# An antibody against a Phytophthora Myb-like domain

A loop valine just beyond the end of a helix marks this site, offering its nonpolar side chain to both chains of an antibody Fv. It belongs to the target, a Myb-like domain-containing protein from Phytophthora parasitica.

Target sequence: MASPPSTRATRGRGRPRNQDVDAVAASWNDEDVRVLFELRYKTMATRFEGAKTSKQVNEAWSLVASQLCVNRVKVFTTTQCRAKMG

Starting antibody: VH: QVQLQQSGPRLVRPSQTLSLTCAISGDSASITSSLWSWIRQSPSRGLEWLGRTNFFLYWLNDYAVSVKSRITVNPDTSRNQFTLQLNSVTPEDTALYYCARILKGPDILRFAFDYWGQGTLVTVSS VL: QSALTQPASVSGSPGQSITISCTGTSSDIGAGDFVSWYQQHPDKAPKVLLYEVSKRASGVSSRFSGSKSGNTASLTISGLQAEDQADYHCSSLTDSGHLVFGGGTKLTVL

Predicted complex (target, then binder):
Amino acid sequence: MASPPSTRATRGRGRPRNQDVDAVAASWNDEDVRVLFELRYKTMATRFEGAKTSKQVNEAWSLVASQLCVNRVKVFTTTQCRAKMG
Amino acid sequence: QVQLQQSGPRLVRPSQTLSLTCAISGDSASITSSLWSWIRQSPSRGLEWLGRTNFFLYWLNDYAVSVKSRITVNPDTSRNQFTLQLNSVTPEDTALYYCARILKGPDILRFAFDYWGQGTLVTVSS
Amino acid sequence: QSALTQPASVSGSPGQSITISCTGTSSDIGAGDFVSWYQQHPDKAPKVLLYEVSKRASGVSSRFSGSKSGNTASLTISGLQAEDQADYHCSSLTDSGHLVFGGGTKLTVL
Repeated sequence: MASPPSTRATRGRGRPRNQDVDAVAASWNDEDVRVLFELRYKTMATRFEGAKTSKQVNEAWSLVASQLCVNRVKVFTTTQCRAKMG
Repeated sequence: QVQLQQSGPRLVRPSQTLSLTCAISGDSASITSSLWSWIRQSPSRGLEWLGRTNFFLYWLNDYAVSVKSRITVNPDTSRNQFTLQLNSVTPEDTALYYCARILKGPDILRFAFDYWGQGTLVTVSS
Repeated sequence: QSALTQPASVSGSPGQSITISCTGTSSDIGAGDFVSWYQQHPDKAPKVLLYEVSKRASGVSSRFSGSKSGNTASLTISGLQAEDQADYHCSSLTDSGHLVFGGGTKLTVL
């Protein structure tokens, strides 16, 4: 039977979309990764510990991505942050 | 309002270290609440971003590739200031140097320099 | 060499509109919507006009507008006034979190 197509989101509007799978991997350096770990395991630890649903987990990752972008002056999506951690 | 006041020597010999200071003042102008950069300007190269520092759990730094091997940006929370050190300077480093703030907004979409220092013209010459 | 390409100069008459281009690559202007524009009068520090392509900084006249298509951003100044005579610089965030600037454009109001 047909498998679902792997579809990349269009970039015609010039902004990344954080609900779609990114076509281009983020440019991670060591400091980006360190800040990501601090956000996931220290700053946002209680949000992840308290998350009972996948929606709550996704919301926690969205906050991680937002704070990473602000503090690193780079664009990282929720999907990219989650994928980097594993 | 935030004010950025620059100081430092205006003449530096080749191979020496260029060192400039940016003092931050004004209401709600804590060094830990924003991102801070050094930018230089010359007729041949225009504006050139050199690097930045910001606080998130610890001090973070990021430097332009062209100067990464020679640059250090140091925050000083007790004096509410940050410094630029550029090692092993050559006449190519002659420029008007600015410190500037990057506005740190809750939505991360405000990567612009909203406050600038007055500028310091540094000449690198024998 | 500047990372972004701007025309060296543009000119216009009072009341007219002019546009200043800023061309980069897929790694900077093309990587996202983080283009800003600065006005610089002689012997003054740059002053932010626009950020995020088209958003005006506080206190900036609506005569200043911005747009982007592909790897090219544009600043448009409508209703030119003598005080608009200045240097204009574009900048962009790169995909590595660094910032790059254009070479600057001198606007003359004739």

All structures and binding effects described here are computed, and none has been checked by experiment.

Antibody residues carry H: for the heavy chain or L: for the light chain and are numbered sequentially along each. Residues without a prefix belong to the target, including that valine, Val73. Each round makes substitutions in the incumbent, the best design so far, and is judged against it.

## The loop around Val73

What follows from changing L:Asp33 to Lys and L:Gly97 to Phe? The aspartate, in CDR-L1, grazes Arg13, while the glycine, in CDR-L3, lies lightly against Arg72, Val73 and Lys74. The result is a predicted loss, with no reliable model of the complex. A lysine may be repelled by Arg13, and a ring may not fit where glycine sat, but the two effects cannot be separated.

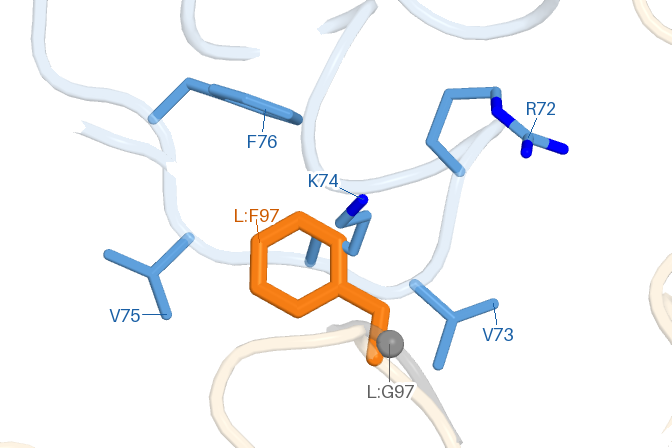
L:Gly97 to Phe is overlaid on the earlier pose, with the old residue gray, the new one orange and target residues Arg72 through Phe76 blue. These views use one predicted model apiece and draw its polar contacts as dashes; the text goes by what most predictions agree on, which may be fewer bonds.

How does the antibody fare with H:Arg52 to Phe and L:Leu93 to Asp? Both original residues rest against Val73, and the CDR-H2 arginine also hydrogen-bonds to the backbone of Arg72. This pair brings a predicted loss and leaves the binding position uncertain. Phenylalanine cannot supply that hydrogen bond, and aspartate puts a charge beside a nonpolar valine, so either could be responsible.

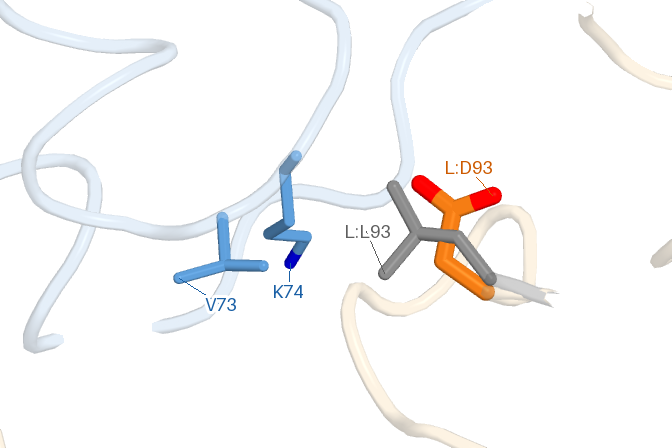
L:Leu93 to Asp is placed on the earlier pose beside Val73 and Lys74.

## CDR-H2 and the helical face

What if H:Phe56 to Ile is paired with H:Tyr58 to Phe? The phenylalanine lies across Val35, Leu39 and Asn71, and the tyrosine hydrogen-bonds to Glu31. A loss is predicted. The new contacts cannot be read with confidence, though giving up a broad ring at one position and a hydroxyl at the other could each weaken the fit.

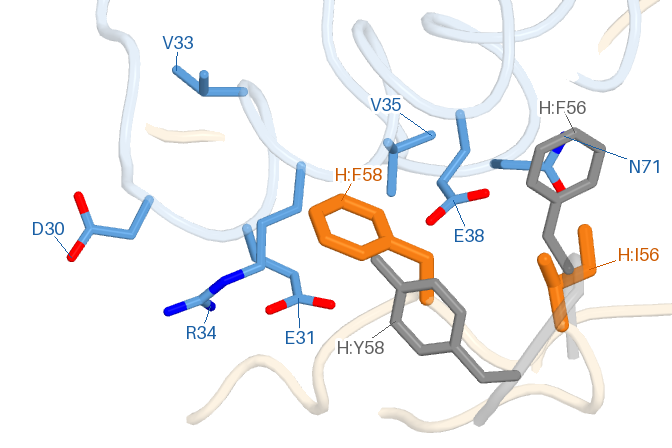
H:Phe56 to Ile and H:Tyr58 to Phe are overlaid on the earlier pose near Glu31, Arg34, Val35 and Asn71.

What does H:Phe56 to Tyr do alone? It adds a hydroxyl to the ring that meets Val35, Leu39 and Asn71. The round ends in a predicted loss, without a dependable pose. This patch is largely nonpolar, and a hydroxyl may have to shed water there without finding a partner.

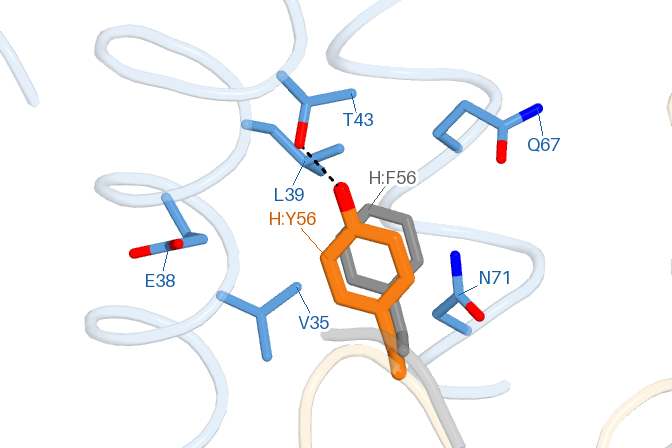
H:Phe56 to Tyr is shown among Val35, Leu39, Thr43 and Asn71.

And how does H:Phe56 to Leu compare? Here a smaller hydrophobic side chain replaces the ring on Val35, Leu39 and Asn71. This too gives a predicted loss, and its placement is unresolved. Taken with the tyrosine result, it suggests that the patch prefers a side chain that is both flat and wholly nonpolar.

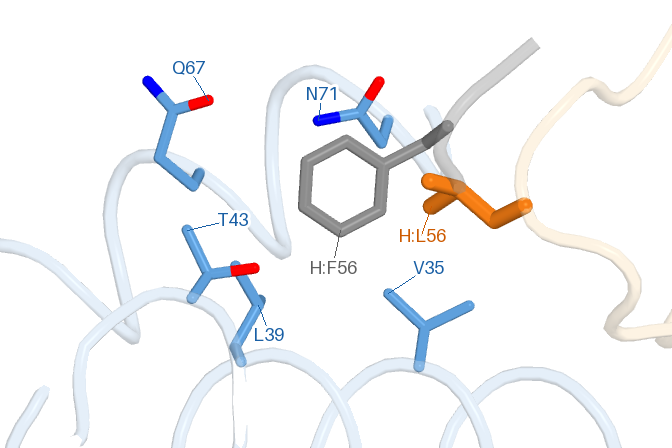
H:Phe56 to Leu is set on the earlier pose with Val35, Leu39 and Asn71.

Where does H:Tyr58 to Ile lead? The tyrosine reaches the helix through its hydrogen bond to Glu31. The substitution leads to a predicted loss. No trustworthy structure emerges, but an isoleucine side chain is shorter and cannot donate a hydrogen bond, which plausibly costs the link to the glutamate.

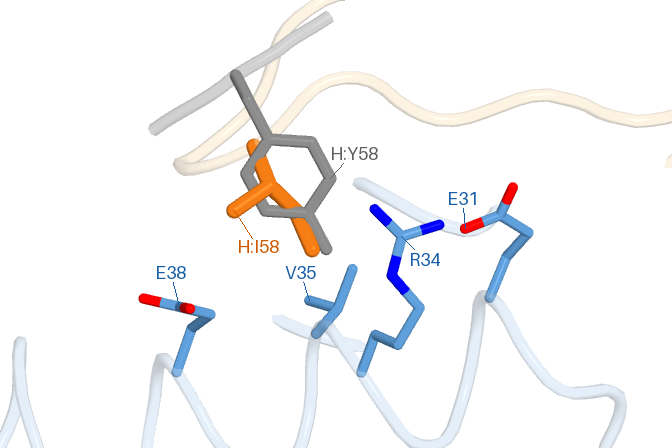
H:Tyr58 to Ile appears beside Glu31, Arg34, Val35 and Glu38.

## Both chains along Val70 to Val75

What is the effect of L:Gly97 to Glu? The glycine only brushes Arg72, Val73 and Lys74, two of which are positively charged. Despite the complementary charge, the effect is a predicted loss, with no settled pose. Since both variants that replace this glycine fall behind, CDR-L3 may need its small size or backbone freedom.

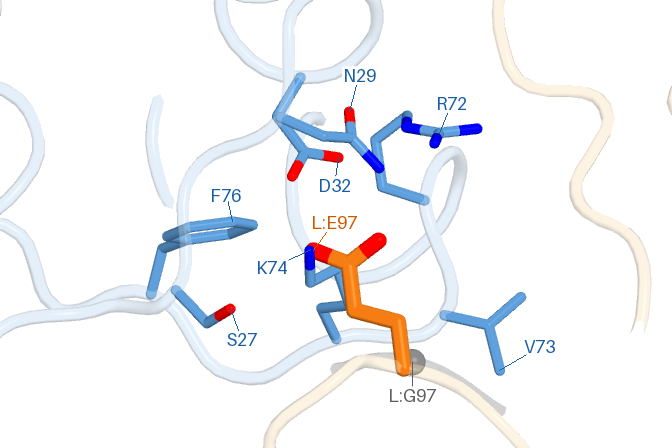
L:Gly97 to Glu is overlaid on the earlier pose near Asp32, Arg72, Val73 and Lys74.

How do H:Leu35 to Trp and H:Arg52 to Leu work together? The CDR-H1 leucine makes marginal contact with Val70 and Val73, while the arginine bonds to the Arg72 backbone and leans on Val73. They produce a predicted loss, and the complex cannot be modelled reliably. Tryptophan may be too bulky here, and leucine, like phenylalanine before it, cannot replace the hydrogen bond from H:Arg52.

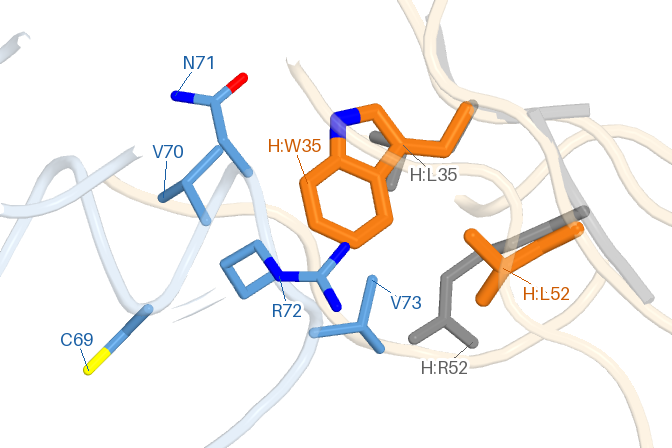
H:Leu35 to Trp and H:Arg52 to Leu are placed on the earlier pose against Cys69 through Val73.

What comes of L:Phe34 to Tyr? This CDR-L1 ring sits against Val75. Predicted binding is essentially unchanged, so the starting design remains the incumbent. Tyrosine keeps the Val75 contact, which suggests that the ring does the work and the hydroxyl is simply tolerated.

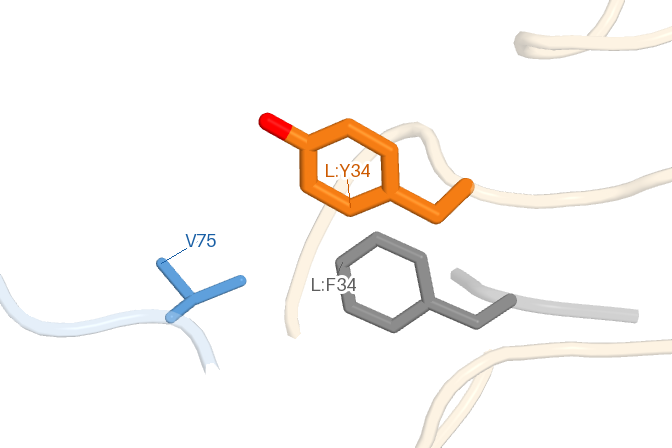
L:Phe34 to Tyr is shown next to Val75.

How does the interface respond to H:Leu35 to Ile? The leucine just reaches Val70 and Val73, and its replacement is an isomer. The response is a large predicted gain, and this variant becomes the incumbent. H:Ile35 now packs against Val73, and the antibody shifts on the target. Isoleucine branches closer to the backbone, which may put its nonpolar bulk where the valine can meet it.

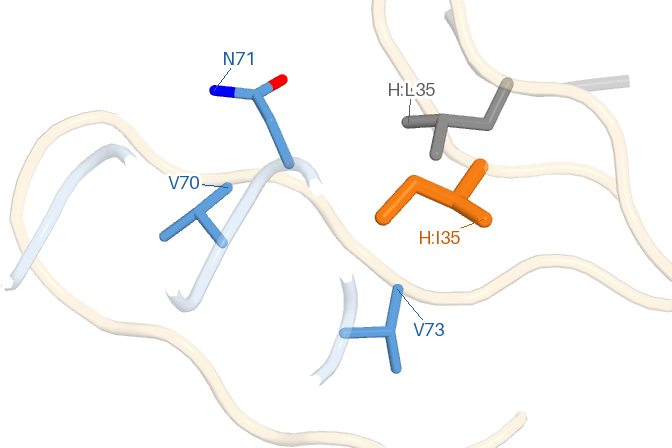
H:Leu35 to Ile is drawn with Val70, Asn71 and Val73.

## The Val35 patch and the light-chain loops

What happens with H:Leu60 to Trp and L:Asp33 to Gly? In the incumbent, the CDR-H2 leucine contacts Glu31 and Val35, and the aspartate skims Gly12 and Arg13. A large predicted loss follows, with no credible binding geometry. Tryptophan could crowd the helix, while glycine removes a negative charge near Arg13 and may loosen CDR-L1. Neither substitution is tested alone.

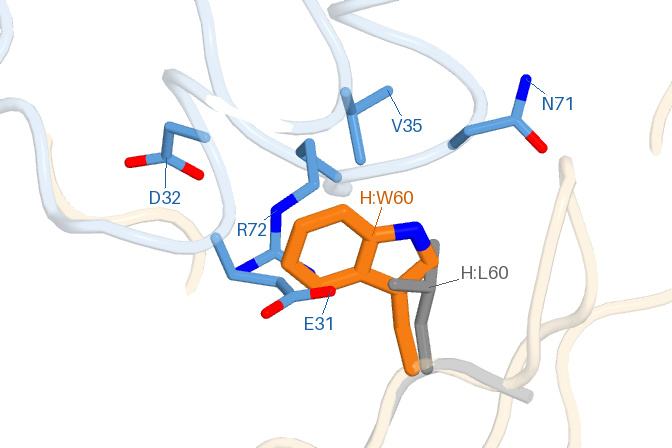
H:Leu60 to Trp is overlaid on the earlier pose near Glu31, Val35 and Arg72.

What about H:Phe56 to Ser together with L:Leu93 to Glu? The phenylalanine covers Val35, Leu39 and Asn71, and the CDR-L3 leucine now touches both Val73 and Lys74. The predicted loss is large, and the new contacts are unknown. Both substitutions trade nonpolar packing for polar groups, a likely cost that agrees with the earlier rounds at these positions.

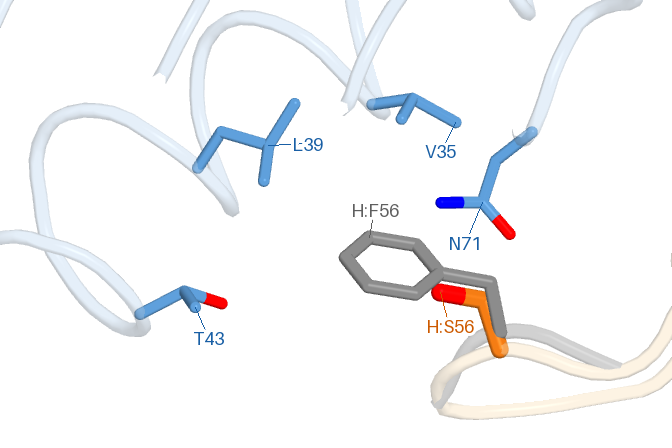
H:Phe56 to Ser is set on the earlier pose beside Val35, Leu39, Thr43 and Asn71.

How do L:Gly32 to Tyr and L:Asp95 to Thr fare? The CDR-L1 glycine has no consistent target contact, and the CDR-L3 aspartate only grazes Ser27 and Lys74. The pair yields a predicted gain, and both pass into the new incumbent. In a shifted pose, L:Tyr32 lies against Val24 and Val75, while L:Thr95 also meets Val24. The ring and the threonine methyl probably extend the nonpolar interface, though their separate contributions are unknown.

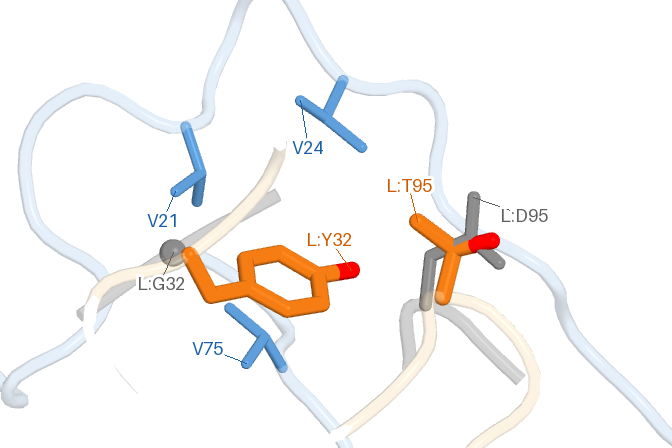
L:Gly32 to Tyr and L:Asp95 to Thr appear with Val21, Val24 and Val75.

## CDR-H3 and the other contact loops

What results from H:Leu60 to Phe with H:Pro106 to Asn? At this stage the leucine rests on Val35, and the CDR-H3 proline makes no lasting contact. The result is a large predicted loss, so the incumbent stays.

H:Phe60 meets Glu31, Val35 and Arg72, and H:Asn106 hydrogen-bonds to Gln67. As the pose moves, H:Ile35 picks up Val70, H:Phe56 reaches Glu38 and H:Phe111 meets Cys69. However, the salt bridge from framework residue H:Asp62 to Arg72 disappears. That broken pair, or the added flexibility of a loop without its proline, may outweigh the new contacts.

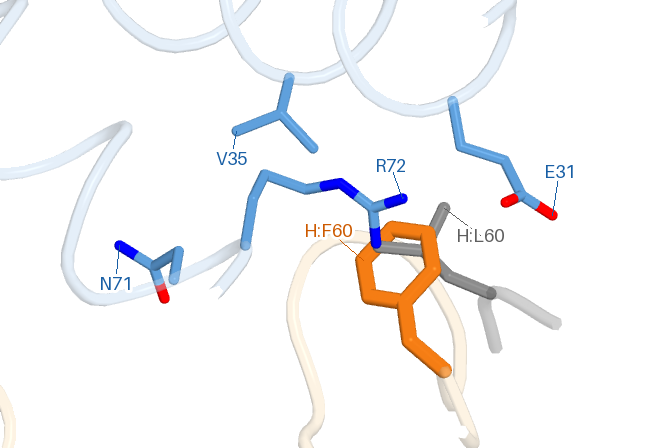
H:Leu60 to Phe is shown among Glu31, Val35, Asn71 and Arg72.

Where do H:Phe111 to Val and L:Ser96 to Asp take the design? The CDR-H3 phenylalanine presses on Val73, and the CDR-L3 serine has only glancing contact with Lys74. They bring a large predicted gain, and both are kept.

The pose shifts, leaving H:Val111 in faint contact with Val73 while H:Leu109 comes to rest on it. L:Asp96 forms a hydrogen bond to Ser27. The smaller side chain may let CDR-H3 settle differently, or the new polar link may drive the improvement, and this round cannot distinguish the two.

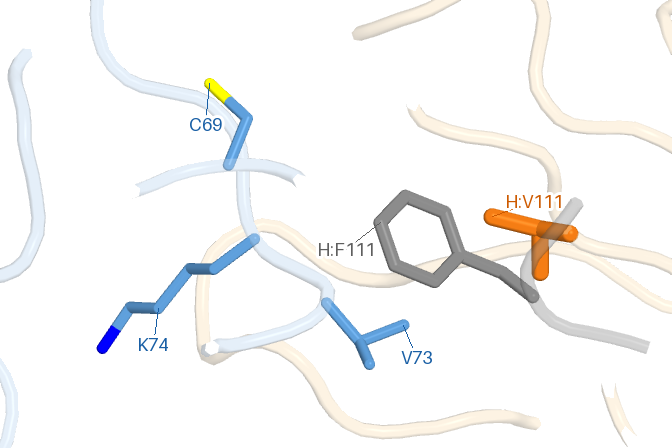
H:Phe111 to Val is drawn beside Cys69, Val73 and Lys74.

## The whole interface

This incumbent is the best design of the series, with a large predicted gain over the start. It carries H:Leu35 to Ile, H:Phe111 to Val, L:Gly32 to Tyr, L:Asp95 to Thr and L:Ser96 to Asp, and its interface is modelled with confidence.

Its sequence: VH: QVQLQQSGPRLVRPSQTLSLTCAISGDSASITSSIWSWIRQSPSRGLEWLGRTNFFLYWLNDYAVSVKSRITVNPDTSRNQFTLQLNSVTPEDTALYYCARILKGPDILRVAFDYWGQGTLVTVSS VL: QSALTQPASVSGSPGQSITISCTGTSSDIGAYDFVSWYQQHPDKAPKVLLYEVSKRASGVSSRFSGSKSGNTASLTISGLQAEDQADYHCSSLTTDGHLVFGGGTKLTVL

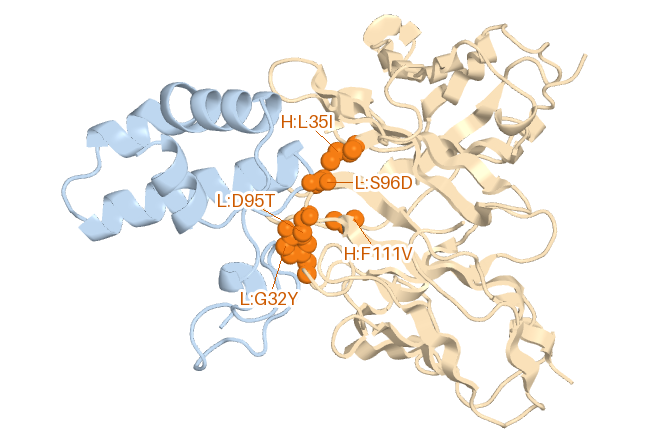
The whole final complex shows the target in pale blue and the antibody in pale orange, with side chains that differ from the start as orange spheres.

The predictions favor a well-fitted nonpolar surround for Val73, built from H:Ile35, H:Leu109 and L:Leu93. Shape matters here, since exchanging leucine for its isomer is enough for a large predicted gain. Beside this core, they favor aromatic rings on Val75, from L:Phe34 or its tyrosine equivalent and from L:Tyr32, which also reaches Val24. The support for L:Tyr32 with L:Thr95, and for H:Val111 with L:Asp96, applies to each pair as a unit.

On the helices, the preferred side chains are a plain aromatic ring at H:Phe56, a hydrogen-bond donor for Glu31 at H:Tyr58 and a modest hydrophobe at H:Leu60. Arg72 is held through its backbone by H:Arg52, despite their like charges, and through its side chain by H:Asp62. At the edge, the acidic L:Asp33 pairs with Arg17 in the final model.

The predictions argue against replacing H:Phe56, H:Tyr58 or L:Gly97. On the less direct evidence of paired substitutions, they also discourage an acid in place of L:Leu93, large rings in place of H:Ile35 or H:Leu60, and removal of H:Arg52, H:Pro106 or L:Asp33. Overall, they favor close packing on the target's valines that leaves the polar links to Arg72 intact.